Interviewer: The target is the plasmid maintenance system killer protein from Posidoniimonas corsicana: MEVRHVDSDLEDAERNPEYRGALDRKRLRDFRKVMNVLRQVSNETELLRFRSLNYERLKGKRKHEHSVRTNKQWRLIFEIEKRGGPNNNVLVIKGIEDYH

The starting nanobody, numbered sequentially along its chain, is: QVQLVESGGGLVQAGGSLRLSCAASERTSSLGMMGWFRQAPGKEREFVAAISASGRTTDYADSVKGRFTISRDNNKNTISLQMNSLKPEDTAVYYCAASRLHGLSVDEDTFKHWGQGTQVTVSS

Structure prediction before any mutation:
């Protein structure tokens, strides 16, 4: 899917092999692995095929947000911009949070 | 257990400047995103500015763009809000807020930790 970052540090973390910022090496590797999957899928419903990602829509006041797990402790938060077809949506990467 | 303490509020004339500070009881680098909100009497609390954990990305409410600057100093465990060209409509209680989100969001519900606020009054 098309991806847009709202945080330039996370964009740098995904794309820059010389990245030195907020994510340690383990979180960086897990983040990049998940971002590779997000860029490969045609739409968000395909994320359900990846059991380890535990794709879910958040609830309550956060129901516009979606998450995938990067590991047992951290999850990636994104929003979906609709563009007029199920394969044209854009993932807007909001950040990574501890979901415990 | 995270405590946020604002300072630097006060009375200032329209067109003047003021700098707010917020001290955190934890290292600001471990808190993730931080920001400022404000609430005028009888109004809902509104977003003012946010800064990412790294300090590389900022966002502002349209009403303050070009006048206010948020900054972050992780060595001092503080964030600041430089407020220039102040207007009477900027009069409010200003709250420091923090999230454990490593990213950027202007959504108030993402901010889990709040200070008690500091009064800013802009006289005409």
């Amino acid at each position: 899917m098309e991806v847009r970052h709202v945080d330039s540090d996370l964009e740098d973390a995904e794309r820059n092999p010389e990245y030195r910022g907020a994510l340690d090496r383990k979180r960086l590797r897990d983040f990049r692995k998940v971002m590779n999957v997000l860029r490969q899928v045609s739409n968000e419903t395909e994320l359900l095929r990846f059991r380890s990602l535990n794709y879910e829509r958040l609830k309550g006041k956060r129901k516009h947000e979606h998450s995938v797990r990067t590991n047992k402790q951290w999850r990636l938060i994104f929003e979906i911009e609709k563009r007029g077809g199920p394969n044209n949506n854009v993932l807007v990467i909001k950040g990574i949070e501890d979901y415990h | 257990q995270v405590q946020l303490v604002e300072s630097g509020g006060g009375l200032v004339q329209a067109g003047g400047s003021l700098r707010l500070s917020c001290a955190a009881s934890e290292r600001t680098s471990s808190l993730g995103m931080m920001g400022w909100f404000r609430q005028a009497p009888g109004k809902e609390r509104e977003f003012v500015a946010a800064i990412s954990a790294s300090g590389r990305t900022t966002d502002y409410a349209d009403s303050v763009k070009g006048r206010f600057t948020i900054s972050r100093d992780n060595n001092k465990n503080t964030i600041s809000l430089q407020m220039n060209s102040l207007k009477p409509e900027d009069t409010a209680v200003y709250y420091c807020a923090a999230s454990r989100l490593h990213g950027l969001s202007v959504d108030e519900d993402t901010f889990k930790h709040w200070g008690q606020g500091t009064q800013v009054t802009v006289s005409s």

Designer: All structures and binding effects here are model predictions, and experiments might show something different.

Interviewer: Rate T57Y/L104K as positive, negative or null for affinity.

Designer: Negative, most likely. In the starting binder, T57 of CDR2 hydrogen-bonds to target D7 and S8, and L104 of CDR3 pairs its backbone with target K94. The mutant has no reliable placement on the target. Tyrosine may be too bulky, or the new lysine may be repelled by K94. The starting sequence remains our template.

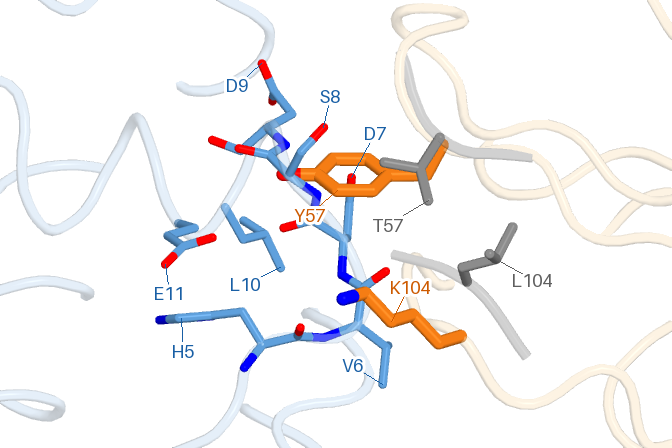
T57Y/L104K is laid onto the earlier pose near target D7 and S8, with old side chains gray, new ones orange and target residues blue. In every panel, a dashed line is a polar contact in that particular model; the text follows the consensus of the predictions, so the two can differ.

Interviewer: Is H102L/D109A favourable or unfavourable for binding?

Designer: Favourable, by prediction. Both changes are in CDR3 and preserve the contacts there: L102 still pairs its backbone with target I96, and A109 still rests against target K61. Binder S54 gains a hydrogen bond to target D9, although binder D107 now lies near the like charge of target E65. Leucine may suit the nonpolar surroundings of I96, but neither change can be credited alone. Both enter the template.

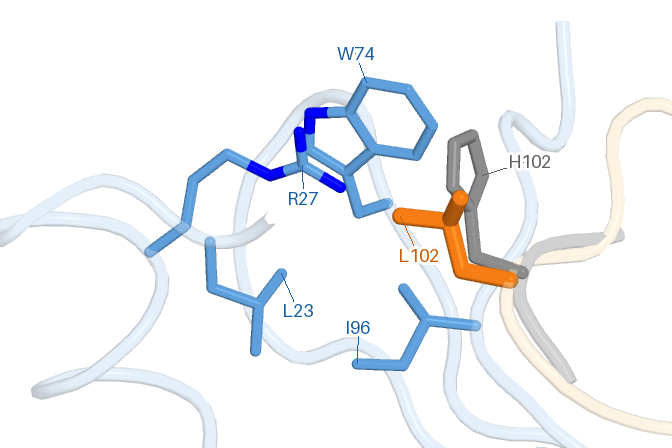
H102L is shown with target L23, R27, W74 and I96.

Interviewer: How does M33L/T110V change affinity?

Designer: It probably raises it. Position 33 in CDR1 has no stable contact with the target as either residue, and position 110 in CDR3 only grazes target R62 and E65 before and after. Binder L101 gains packing against target E97, so the benefit may be indirect, through how the loops settle. Both changes carry forward.

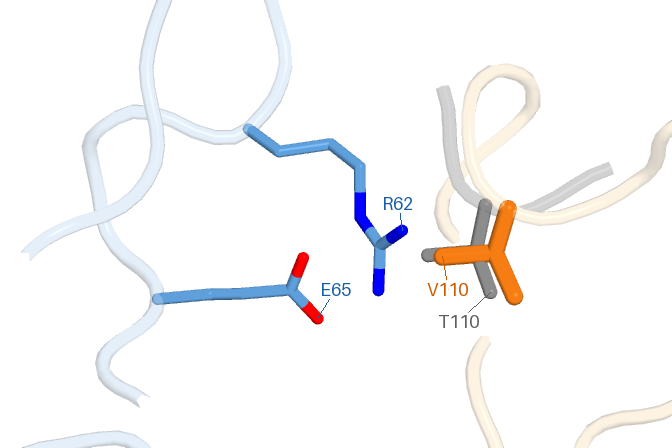
T110V is shown with target R62 and E65.

Interviewer: Does S54Y/T57N bind less well than the template?

Designer: Yes, it is predicted to. In CDR2, S54 gives up its hydrogen bond to target D9, and the tyrosine lies against target A22 instead. N57 keeps the bonds to target S8 and the packing on D7, but loses the hydrogen bond to D7. Binder R56 gains packing on D9, which apparently cannot replace polar bonds to those aspartates. The template stays.

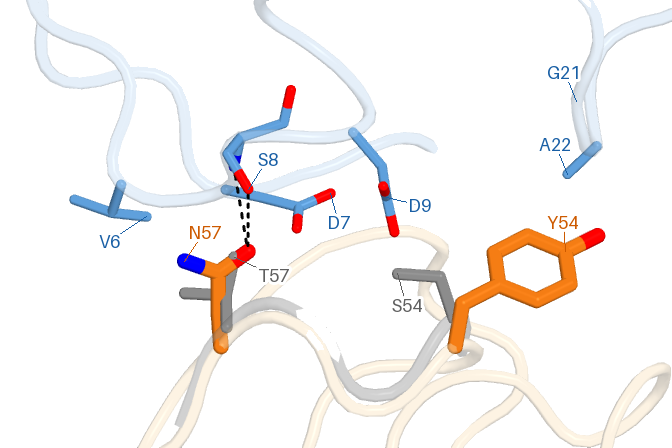
S54Y/T57N is shown with target D7, S8, D9 and A22.

Interviewer: Should L101V/G103L go into the affinity-maturation round?

Designer: No; it is predicted to undermine binding severely. In the template's CDR3, L101 lies along the target strand at G95, I96 and E97, while G103 brushes target D7, L10, K94 and G95. The mutant finds no convincing pose. Valine may fit poorly, or leucine may need room that only a small residue leaves.

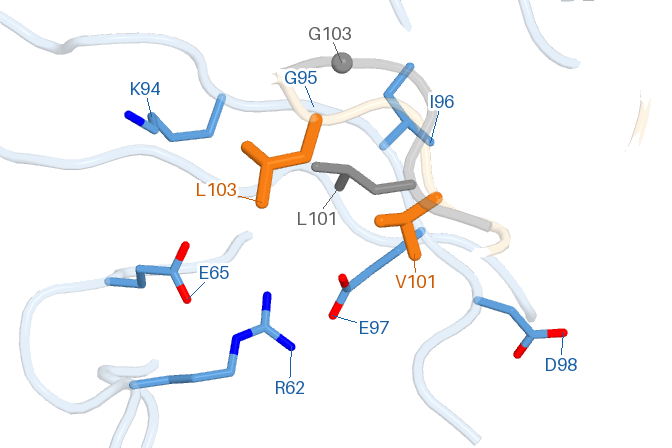
L101V/G103L is laid onto the earlier pose beside target K94 through D98.

Interviewer: Rate V110I for affinity.

Designer: Negative, most likely. Isoleucine turns a glancing contact with target R62 and E65 into packing on E65. However, binder R56 loses its salt bridge to target D12, and binder L101 loses its packing on target E97. The extra methyl group may nudge the binder away from more useful contacts. V110 stays.

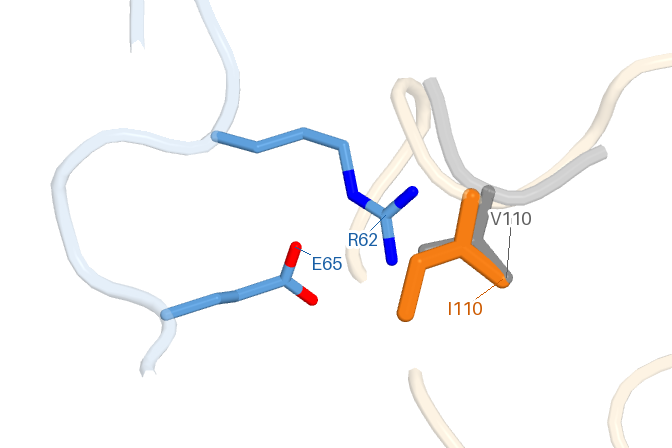
V110I is shown with target R62 and E65.

Interviewer: Is L101T favourable or unfavourable?

Designer: Favourable, according to the prediction. Leucine only packs along the target strand. Threonine hydrogen-bonds to target R27 and the backbone of I96, while packing on W74 and I96. Its hydroxyl and methyl seem well matched to this partly polar, partly nonpolar site.

The pose also shifts. Binder S52 gains a hydrogen bond to target D7, and the backbones of binder A53 and S54 bond to target D9. In exchange, binder R56 loses its salt bridge to target D12, and binder T57 its bonds to target S8. T101 joins the template.

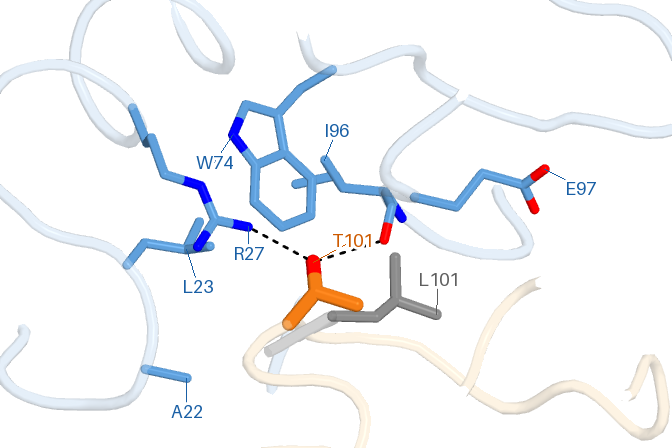
L101T is shown with target R27, W74 and I96, the old binder laid onto the new pose.

Interviewer: How does T101I change affinity?

Designer: It probably lowers it sharply, and no dependable pose emerges. Isoleucine branches like threonine but is larger and lacks the hydroxyl, so its side chain cannot bond to target R27 or the I96 backbone. Leucine does give a pose here, so shape probably matters as well as polarity. We keep T101.

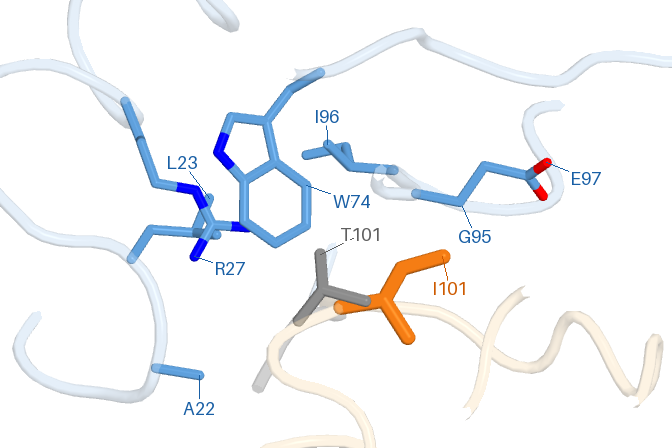
T101I is laid onto the earlier pose near target R27, W74 and I96.

Interviewer: Does A53N/R100E bind less well than the template?

Designer: Yes, less well in the prediction. Position 53 in CDR2 keeps its backbone bond to target D9, and position 100 in CDR3 keeps its own to target R27. Binder K112 even gains a salt bridge to target D98. These contacts don't explain the decline, and neither change is kept.

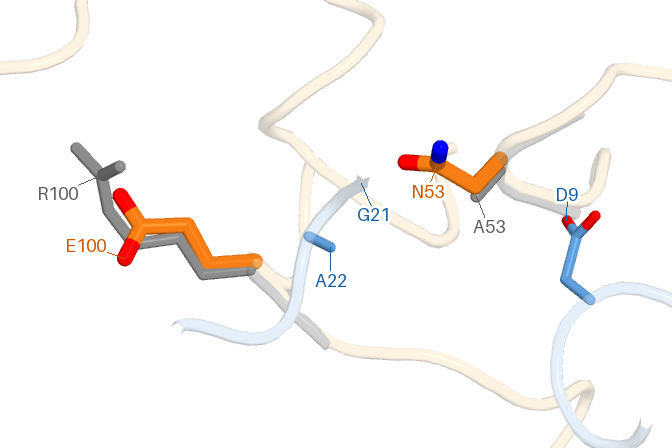
A53N/R100E is shown with target D9, G21 and A22.

Interviewer: Should G32L/D107Q go into the maturation round?

Designer: No; it is expected to weaken binding. In CDR1, leucine packs on target A22, which glycine only skims. In CDR3, glutamine still lies against target R62 but lacks the charge for aspartate's salt bridge. Binder A53 loses its bond to target D9, and binder R100 and T101 lose theirs to target R27. Those losses seem to outweigh the gains, including salt bridges from binder E44 to target K61 and binder R56 to target D12.

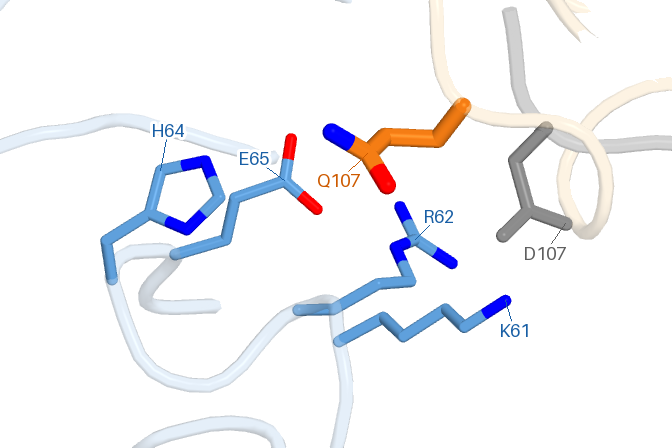
D107Q is shown with target K61, R62, H64 and E65.

Interviewer: Rate S30A/T101A for affinity.

Designer: Strongly negative, most likely. Position 30 in CDR1 loses only a faint touch on target A22. A101 packs on target E97, but gives up threonine's hydrogen bonds and its packing on W74 and I96. Binder L102 also leaves target Y19, and binder D107 loses its salt bridge to target R62, although binder S105 bonds there. Losing threonine is the likelier cause, though it isn't isolated. The template stands.

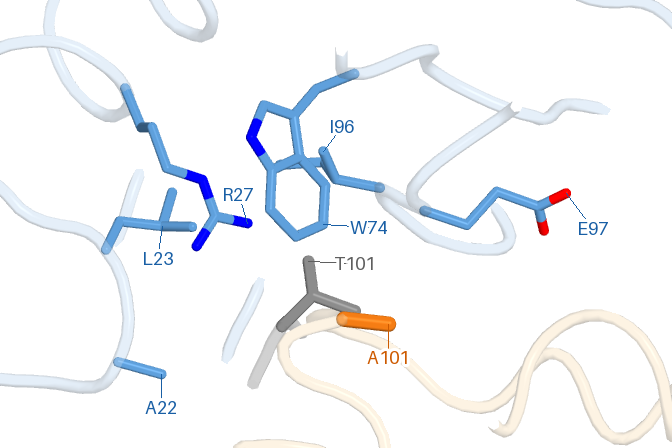
T101A is shown with target R27, W74, I96 and E97.

Interviewer: Is S29N/S54Y favourable or unfavourable?

Designer: Very unfavourable, as modelled, with no trustworthy pose. In the template, S29 of CDR1 just reaches target G21 and A22, while S54 bonds to target D9 through both backbone and side chain. Both mutants with Y54 fare poorly, suggesting that the ring sits badly beside D9, but each carries a second change. Both serines stay.

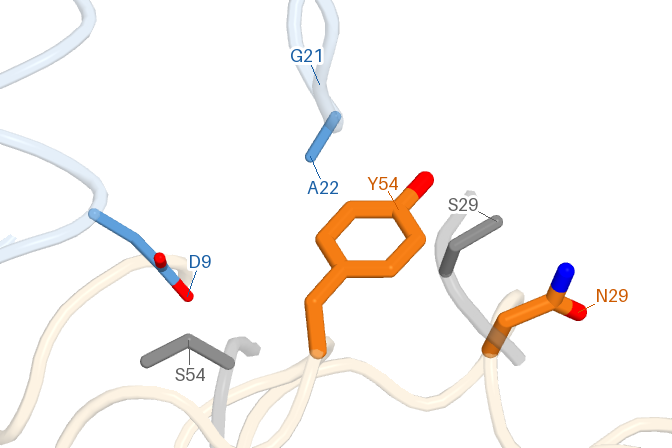
S29N/S54Y is shown with target D9, G21 and A22.

Interviewer: How does S52Y change affinity?

Designer: It probably lowers it a great deal. This CDR2 serine hydrogen-bonds to target D7, whereas tyrosine packs on V6, D7 and L10. Binder S54 switches its side-chain bond from D9 to D7, and binder A53 and R56 lose their hydrogen bond and salt bridge, respectively, to D9. The ring seems to pry the loop off that aspartate, so S52 remains.

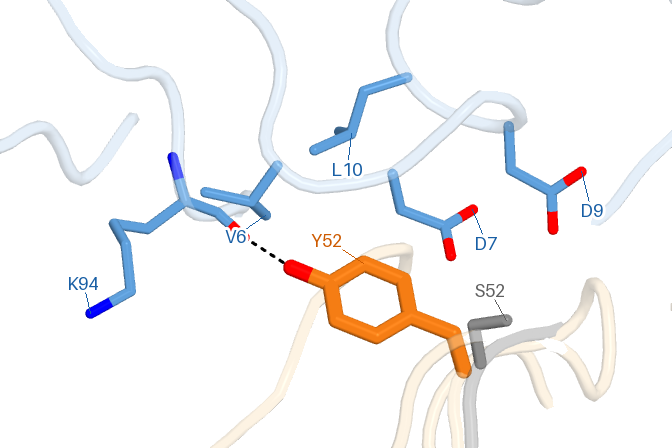
S52Y is shown with target V6, D7, D9 and L10.

Interviewer: Does S30T/G103S bind less well than the template?

Designer: Yes, the prediction is weaker. Both positions still touch the target only lightly, T30 at G21 and A22, and S103 at K94 through I96. Binder L102 trades target Y19 for A22, and binder L104 gains packing on target V6 and D7. Meanwhile, binder S52 loses its bond to D7, and binder D107 its salt bridge to target R62. Even a small side chain at 103 may displace CDR3, though T30 could contribute. Neither is kept.

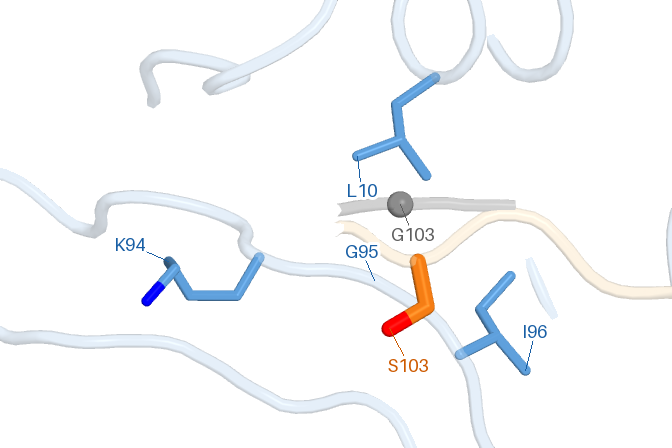
G103S is shown with target L10, K94, G95 and I96.

Interviewer: Should S54R go into the maturation round?

Designer: It's optional; predicted binding is about the same. Arginine keeps the backbone bond to target D9, packs against it and forms salt bridges with D9 and D12. But binder R56 loses its own bridge to D9, so one arginine seems to replace the other. A long, flexible side chain can apparently fit at 54. The template keeps serine.

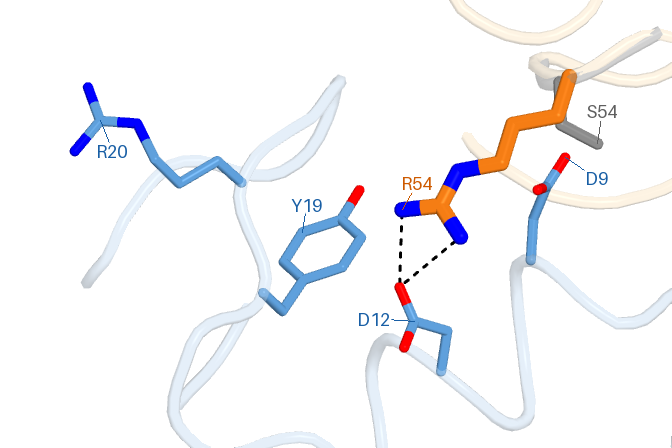
S54R is shown with target D9 and D12.

Interviewer: Rate R56H for affinity.

Designer: Null, most likely. This CDR2 arginine hydrogen-bonds to target S8 and forms a salt bridge with D9, while histidine hardly reaches S8. Those bonds may be worth little, perhaps because water competes for them. R56 stays.

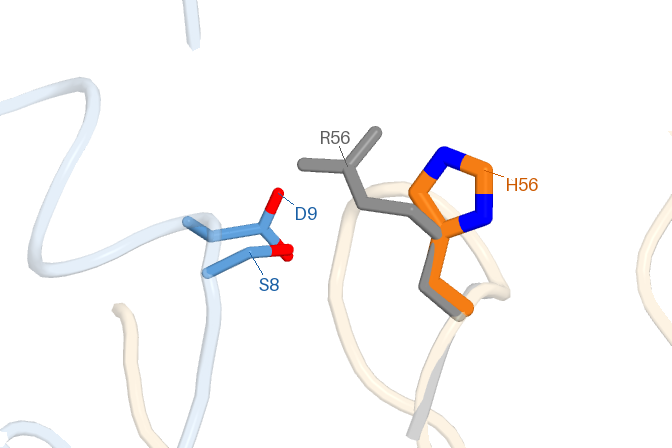
R56H is shown with target S8 and D9.

Interviewer: Is G103W favourable or unfavourable?

Designer: Strongly unfavourable, by prediction, with no credible pose. Glycine lies close to target L10, K94 and G95, between binder residues that pair their backbones with the target strand. Tryptophan probably cannot fit, or prevents a bend that glycine allows. That agrees with the mutants carrying leucine or serine here, and G103 stays.

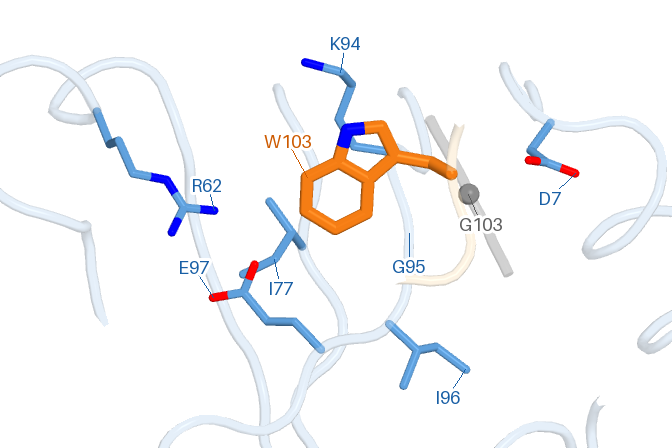
G103W is laid onto the earlier pose near target K94, G95 and I96.

Interviewer: Which design comes out best, and what does this target want?

Designer: The best carries M33L/L101T/H102L/D109A/T110V and is predicted to bind far better than the start, with a confidently modelled interface: QVQLVESGGGLVQAGGSLRLSCAASERTSSLGLMGWFRQAPGKEREFVAAISASGRTTDYADSVKGRFTISRDNNKNTISLQMNSLKPEDTAVYYCAASRTLGLSVDEAVFKHWGQGTQVTVSS

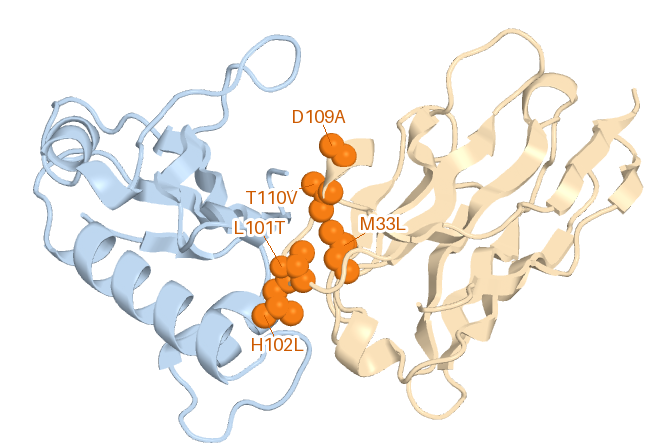
The final complex shows the target in pale blue, the binder in pale orange and side chains that differ from the start as orange spheres.

Designer: The predictions favour a CDR3 that pairs its backbone with the target strand, through L102 to I96 and L104 to K94. Threonine at 101 has the clearest support, combining hydrogen bonds to target R27 and I96 with packing on W74. Leucine at 102 covers target D9, L10, Y19 and L23, though its benefit is never isolated. Aspartate at 107 complements target R62, and valine at 110, which packs on target E97, does better than isoleucine.

In CDR2, they favour small hydroxyl-bearing residues at 52, 54 and 57, bonding to target D7 and D9. Arginine at 54 and histidine at 56 are each tolerated. They argue against tyrosine at 52, isoleucine at 101 and replacing glycine at 103, and more tentatively against tyrosine at 54 or 57. Above all, avoid added bulk that gains packing at the expense of the hydrogen bonds to target D7, D9 and R27.